The target is an acetyltransferase from Microbacteriaceae.

Target sequence: MTSRRTANRVWNLRVNILAASPLIHGHVRERLLRSGGVNPNGTSIRPGVYFASDLVTFGSGGLVERHVTFENREHVSIGSRVYIGPECYIGTSSHEVAGPQQRAGAYKGAGVKIEDGCWIGARAVVLPGITISRGCVIAAGSVVTRTTEPNGLYAGVPATRKKDL

Starting minibinder: DEDEDLEQIMGVLKAHRETFREELEDADDEEASEALEAFWDALESGKGPRKALRKLLPAMPRAFPDLSR

Every structure and binding effect described here is predicted by computation, not measured.

What do D5I and H16Y do in the binder's first helix? Asp5 forms a salt bridge with target Arg31, hydrogen-bonds to His27 and rests on Val28, while binder His16 lies against target Ile17.

Result: The variant is predicted to bind worse, and its position on the target is uncertain. Isoleucine cannot make Asp5's polar bonds, a plausible cost, though Tyr16 may also contribute.

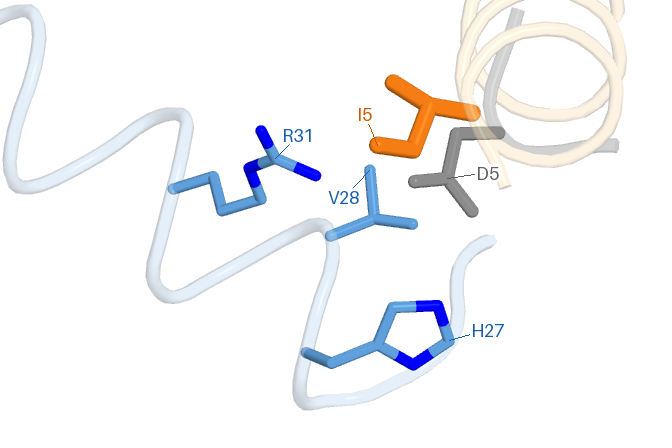
D5I beside target His27, Val28 and Arg31, with the old side chain gray, the new one orange and target residues blue. Here and below, any dashes link polar atoms that lie close in one sampled model; the text goes by what most predictions agree on, which may be fewer bonds.

What about G11A, in the same helix? Gly11 only grazes target Leu23.

Result: The modelled interaction gets stronger, and this becomes the running best. Ala11 still just grazes Leu23, but the binder shifts: its Asp29 reaches target Thr6 and its Pro61 leaves target Val10. Alanine may help by steadying the helix.

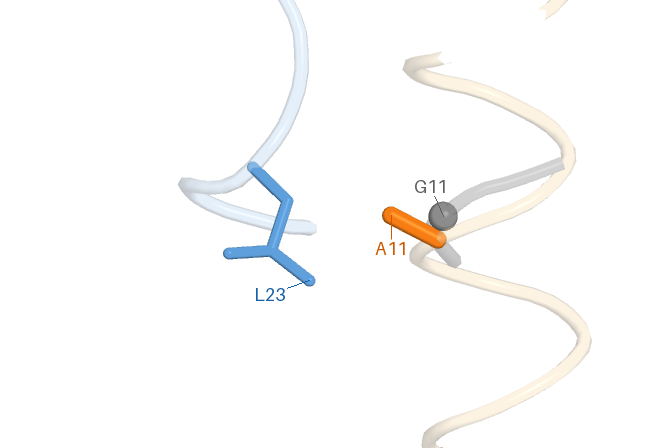
G11A beside target Leu23.

How do the loop replacements A27V and M60D fare? Ala27 touches target Thr6, and Met60 lies against target Val10, Arg14 and Leu18.

Result: A large predicted loss, with no reliable placement of the binder. Putting a charge against hydrophobic Val10 and Leu18 could be costly, but the two replacements are not separated here.

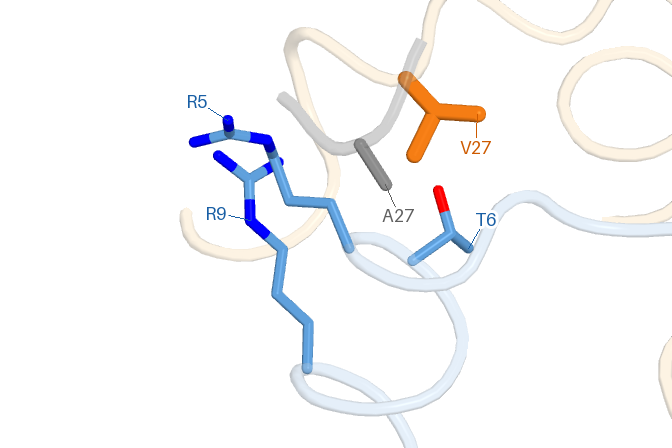
A27V with target Arg5, Thr6 and Arg9.

What if A27V comes with D66E and L67G? Ala27 touches target Thr6, while Asp66 and Leu67, in the binder's tail, have no lasting contact.

Result: The trio is predicted to be beneficial and is carried forward. Val27 stays on Thr6, Glu66 remains free, and Gly67 brushes target Arg4. The binder shifts, bringing its Ile9, Pro61 and Arg62 onto target Leu32, Val10 and Arg14 respectively, while its Asp29 leaves Thr6. No single replacement can be credited, but valine's tolerance here casts suspicion on M60D in the previous variant.

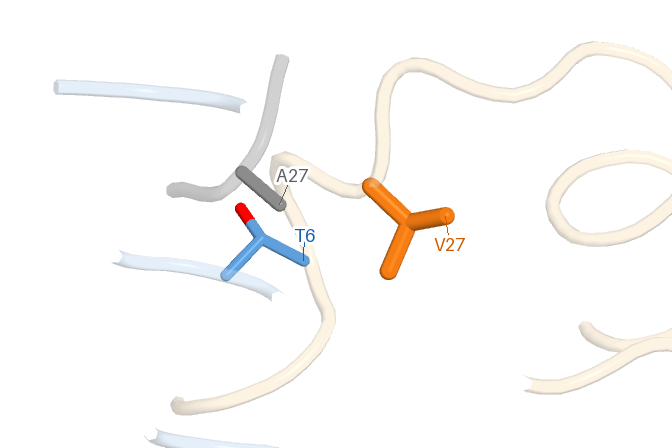
A27V beside target Thr6, with the old binder laid onto the new pose.

What does D26Y do? This loop aspartate forms a salt bridge with target Arg9.

Result: The modelled interaction gets weaker. Tyr26 merely skims target Thr6, which probably cannot repay the lost charge pair.

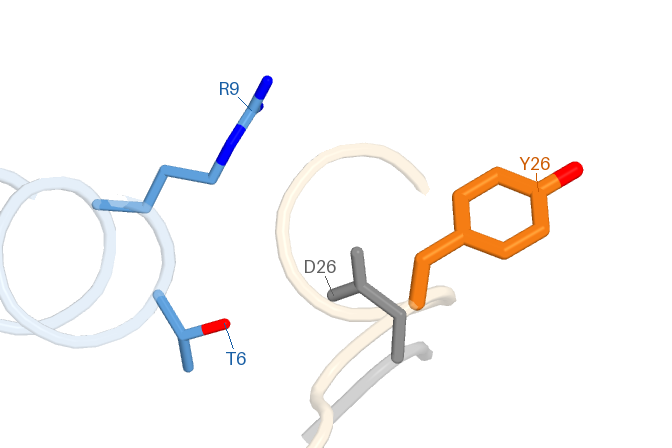
D26Y with target Thr6 and Arg9.

How does a larger ring, F64W, fare? The binder's loop residue Phe64 nestles against target Trp11, Ser53 and Asp54.

Result: This replacement is predicted to be deleterious. Trp64 makes only glancing contact with Trp11 and Asp54, suggesting that phenylalanine's shape suits the spot better.

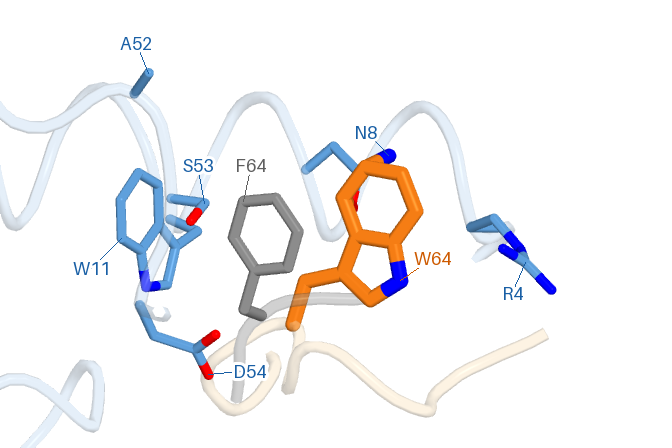
F64W with target Trp11, Ser53, Asp54 and their neighbours.

What about L13I and A32V? Leu13, in the first helix, leans on target Leu18, and Ala32, in the second, has no stable target contact.

Result: A predicted gain, and both replacements join the running best. Ile13 only brushes Leu18 and Val32 stays off the target, so the contacts do not explain the gain.

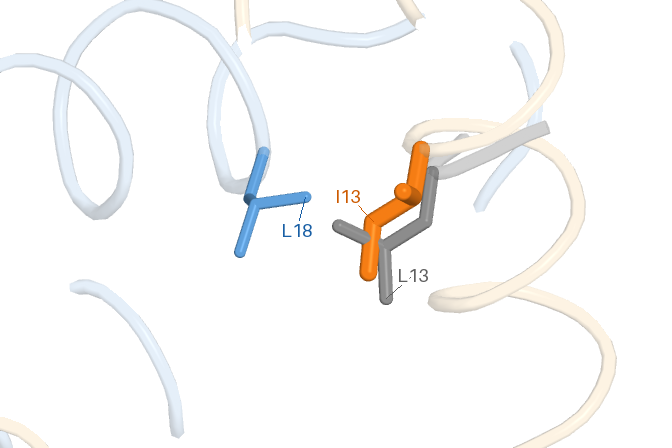
L13I beside target Leu18.

What happens when M60D accompanies F64W? Met60 now rests on target Val10, and Phe64 on target Trp11, Ser53 and Asp54.

Result: Predicted binding is far worse. Asp60 has no lasting contact, Trp64 moves to target Leu32, and binder Pro61 loses target Ala7, Val10 and Arg14. Binder Asp28 gains a hydrogen bond to target Ser3's backbone, but the loop around position 60 appears dislodged.

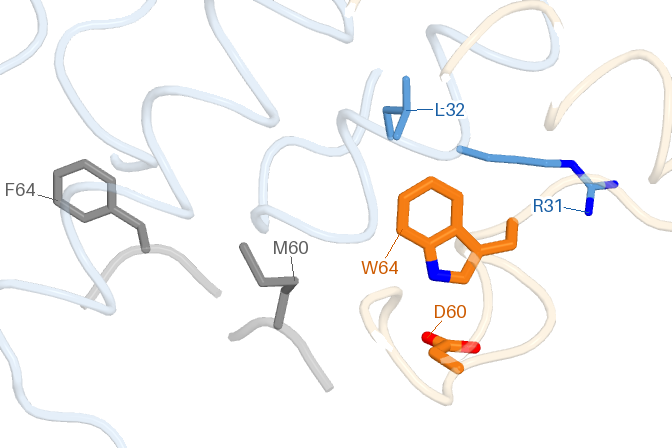
F64W and M60D with target Arg31 and Leu32, the old binder laid onto the new pose.

How do Q8H, H16V and F64L fare together? In the first helix, Gln8 lies against target Ile24 and His25, hydrogen-bonding to His25's side chain and backbone, and His16 touches target Ile17. Phe64 occupies its site by target Trp11.

Result: The modelled interaction gets much weaker, and no dependable pose emerges. Three contact points change at once, so the blame cannot be assigned.

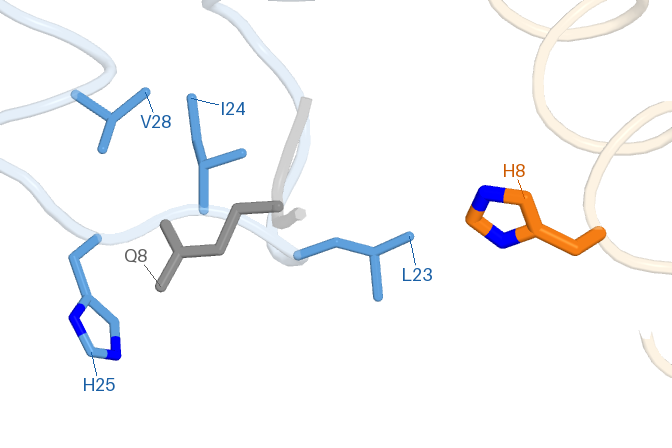
Q8H with target Leu23, Ile24, His25 and Val28, the variant laid onto the earlier design's pose.

What about E25A with M60D? The binder's loop residue Glu25 makes no steady contact, while Met60 touches target Val10.

Result: The pair is predicted to be strongly deleterious. Neither new residue holds the target, and binder Pro61 again loses target Ala7, Val10 and Arg14, though binder Asp28 reaches target Thr2. The recurrence suggests that Met60 helps seat its loop.

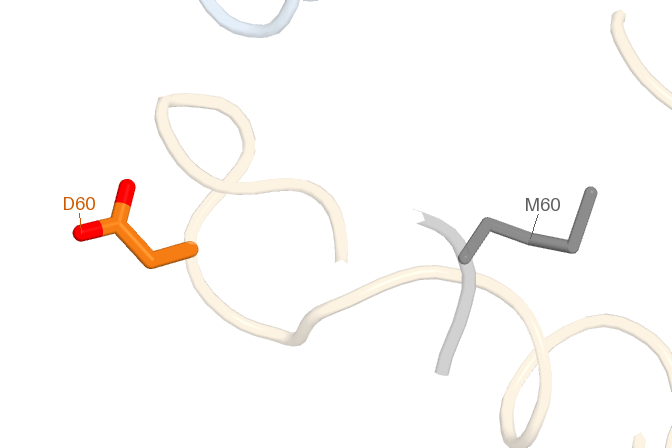
M60D, with the old binder laid onto the new pose and no target residue near enough to draw.

What does F64W do alone, now that Ile13 and Val32 are present? Phe64 still contacts target Trp11, Ser53 and Asp54.

Result: The variant is predicted to bind worse. Trp64 keeps all three partners, but binder Ile9 leaves target Leu32, and binder Glu66 loses a backbone hydrogen bond to target Arg4. Accommodating the larger ring may disturb the fit elsewhere.

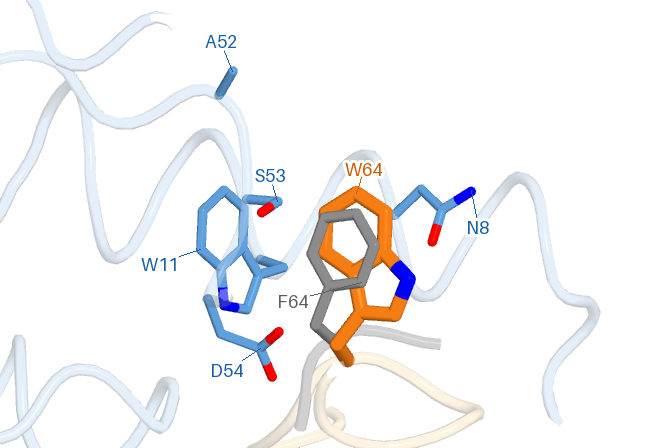
F64W with target Asn8, Trp11, Ala52, Ser53 and Asp54.

And if D29N is combined with F64W? The loop residue Asp29 touches and hydrogen-bonds to target Thr2, and Phe64 sits by target Trp11.

Result: The predicted loss is large. Asn29 only skims target Met1 and Thr2, although Trp64 adds target Ala52 to its partners and binder Met60 gains a backbone hydrogen bond to target Arg14. Since F64W alone costs less, D29N probably adds to the loss.

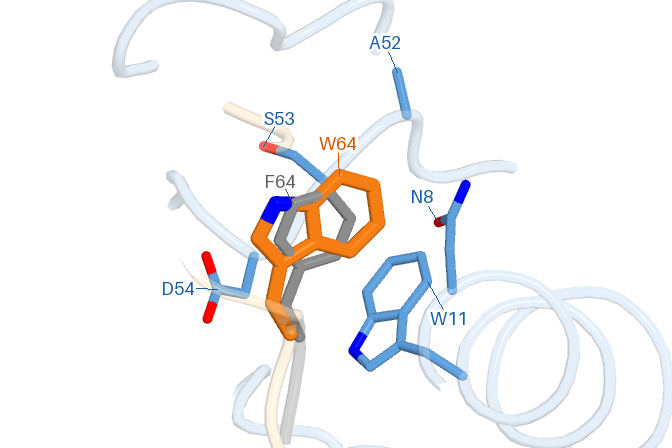
F64W among target Asn8, Trp11, Ala52, Ser53 and Asp54.

How does D29N fare with M60D? Asp29 bonds to target Thr2, and Met60 rests on target Val10.

Result: This variant is predicted to bind far worse. Asn29 touches Thr2 without the hydrogen bond, and Asp60 makes no stable contact. Binder Pro61, Arg62 and Pro65 lose target Val10, Arg14 and Ala7 respectively, again suggesting a loosened loop.

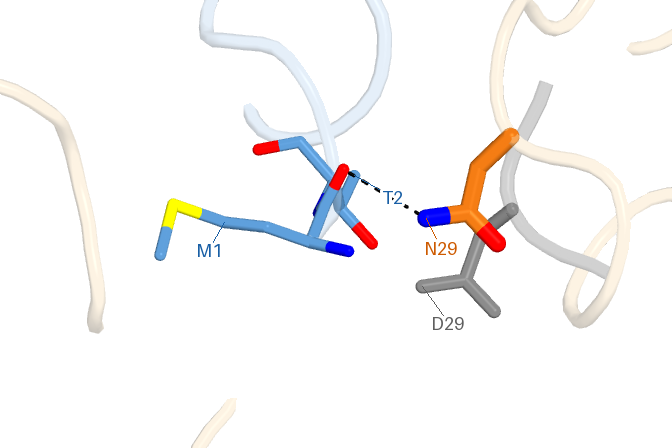
D29N beside target Met1 and Thr2.

What do D29N, F64W and S68N do together? Asp29 holds target Thr2, Phe64 sits by target Trp11, and the tail's Ser68 grazes target Arg4 and Asn8.

Result: The modelled interaction weakens sharply. Trp64 moves to target Asn8, and Asn68 brushes Asn8 and target Arg73. Backbone hydrogen bonds form to target Ser3 and Arg14, while binder Arg62 and Glu66 lose their contacts. Asn29 keeps its bond to Thr2, so any cost of D29N may lie in removing a negative charge near this arginine-rich surface.

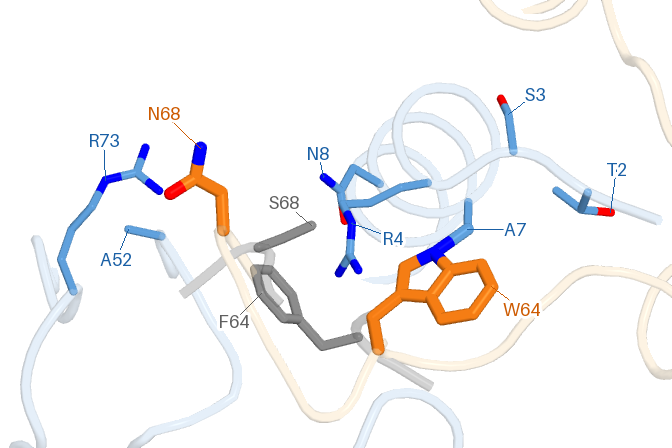
F64W and S68N with target Arg4, Asn8, Arg73 and nearby residues.

What about D5H, Q8Y and R62T? Asp5 pairs with target Arg31 and His27, Gln8 bonds twice to target His25, and the loop's Arg62 lies against target Arg14 and Ser35.

Result: A large predicted loss. Binder His5 hydrogen-bonds to Arg31 but lacks the salt bridge and the His27 bond. Tyr8 gains target Val28 but loses the bond to His25's backbone, and Thr62 keeps only Arg14. Binder Ile9 leaves Val28, and binder Glu66 releases target Arg4. The lost polar bonds plausibly matter, though no replacement is isolated.

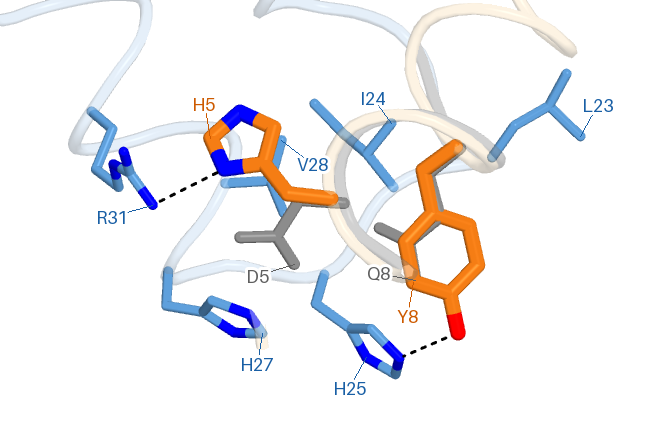
Q8Y and D5H with target His25, His27, Val28, Arg31 and their neighbours.

What happens with P61L and F64W? Pro61 touches target Thr2, Ala7 and Val10, and its backbone hydrogen-bonds to target Arg14. Phe64 sits by target Trp11.

Result: Predicted binding gets worse. The binder shifts, Leu61 only grazes Arg14 and target Ser35, and Trp64 takes over Pro61's former site. Binder Ile9 and Val27 lose contacts, while binder Glu23 lies closer against target Arg9. Proline's rigidity may help position the loop, but F64W alone also brings a predicted loss.

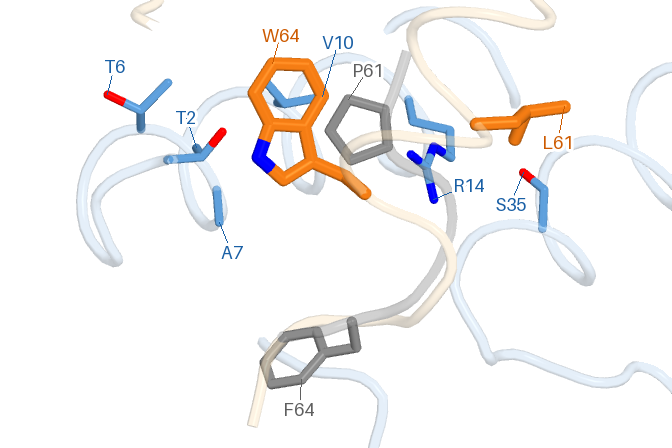
F64W and P61L with target Ala7, Val10, Arg14 and Ser35, the old binder laid onto the new pose.

How do E23K, P61K and F64Y fare? Glu23, in the first helix, forms a salt bridge with target Arg9 and touches target Leu13. Pro61 holds target Val10 and Arg14, and Phe64 sits by target Trp11.

Result: The combination is predicted to be highly deleterious. Lys23 keeps both neighbours but puts like charges together. The binder shifts, Lys61 moves to target Ser35, Tyr64 slides into Pro61's former site, and binder Arg62 and Pro65 lose contacts. Repulsion and a displaced loop could both contribute.

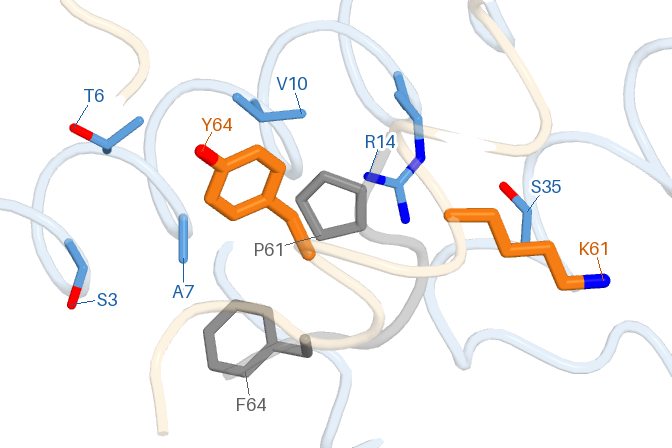
F64Y and P61K with target Ala7, Val10, Arg14 and Ser35, the old binder laid onto the new pose.

The best design overall carries G11A, L13I, A27V, A32V, D66E and L67G. It is predicted to bind far better than the start, with a confidently modelled interface.

Final minibinder: DEDEDLEQIMAVIKAHRETFREELEDVDDEEVSEALEAFWDALESGKGPRKALRKLLPAMPRAFPEGSR

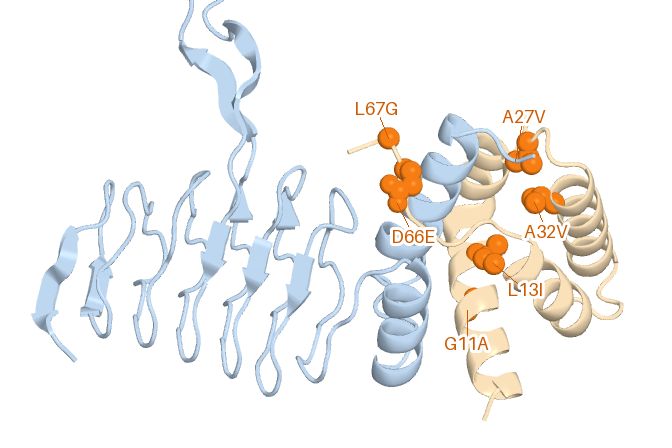
The final complex, target pale blue and binder pale orange, with side chains that differ from the start as orange spheres.

For this target, the predictions favor a helix whose nonpolar Ile9, Val12 and Phe20 cover target Ile17, Leu18 and their neighbours, flanked by polar anchors. These are binder Asp5 at target Arg31, Gln8 at target His25, Glu23 and Asp26 at target Arg9, and Asp29 at target Thr2. Among these anchors, only Asp26 is tested alone.

In the loop near the binder's end, the predictions favor hydrophobic Met60 and rigid Pro61 on target Val10, and phenylalanine at 64 beside target Trp11. They disfavor tryptophan at 64, aspartate at 60 (always tried alongside other replacements), and giving up acidic side chains that face arginines. The predicted gains come from modest replacements at the edge of the interface or away from it, such as helix-friendly Ala11, with these anchors left in place.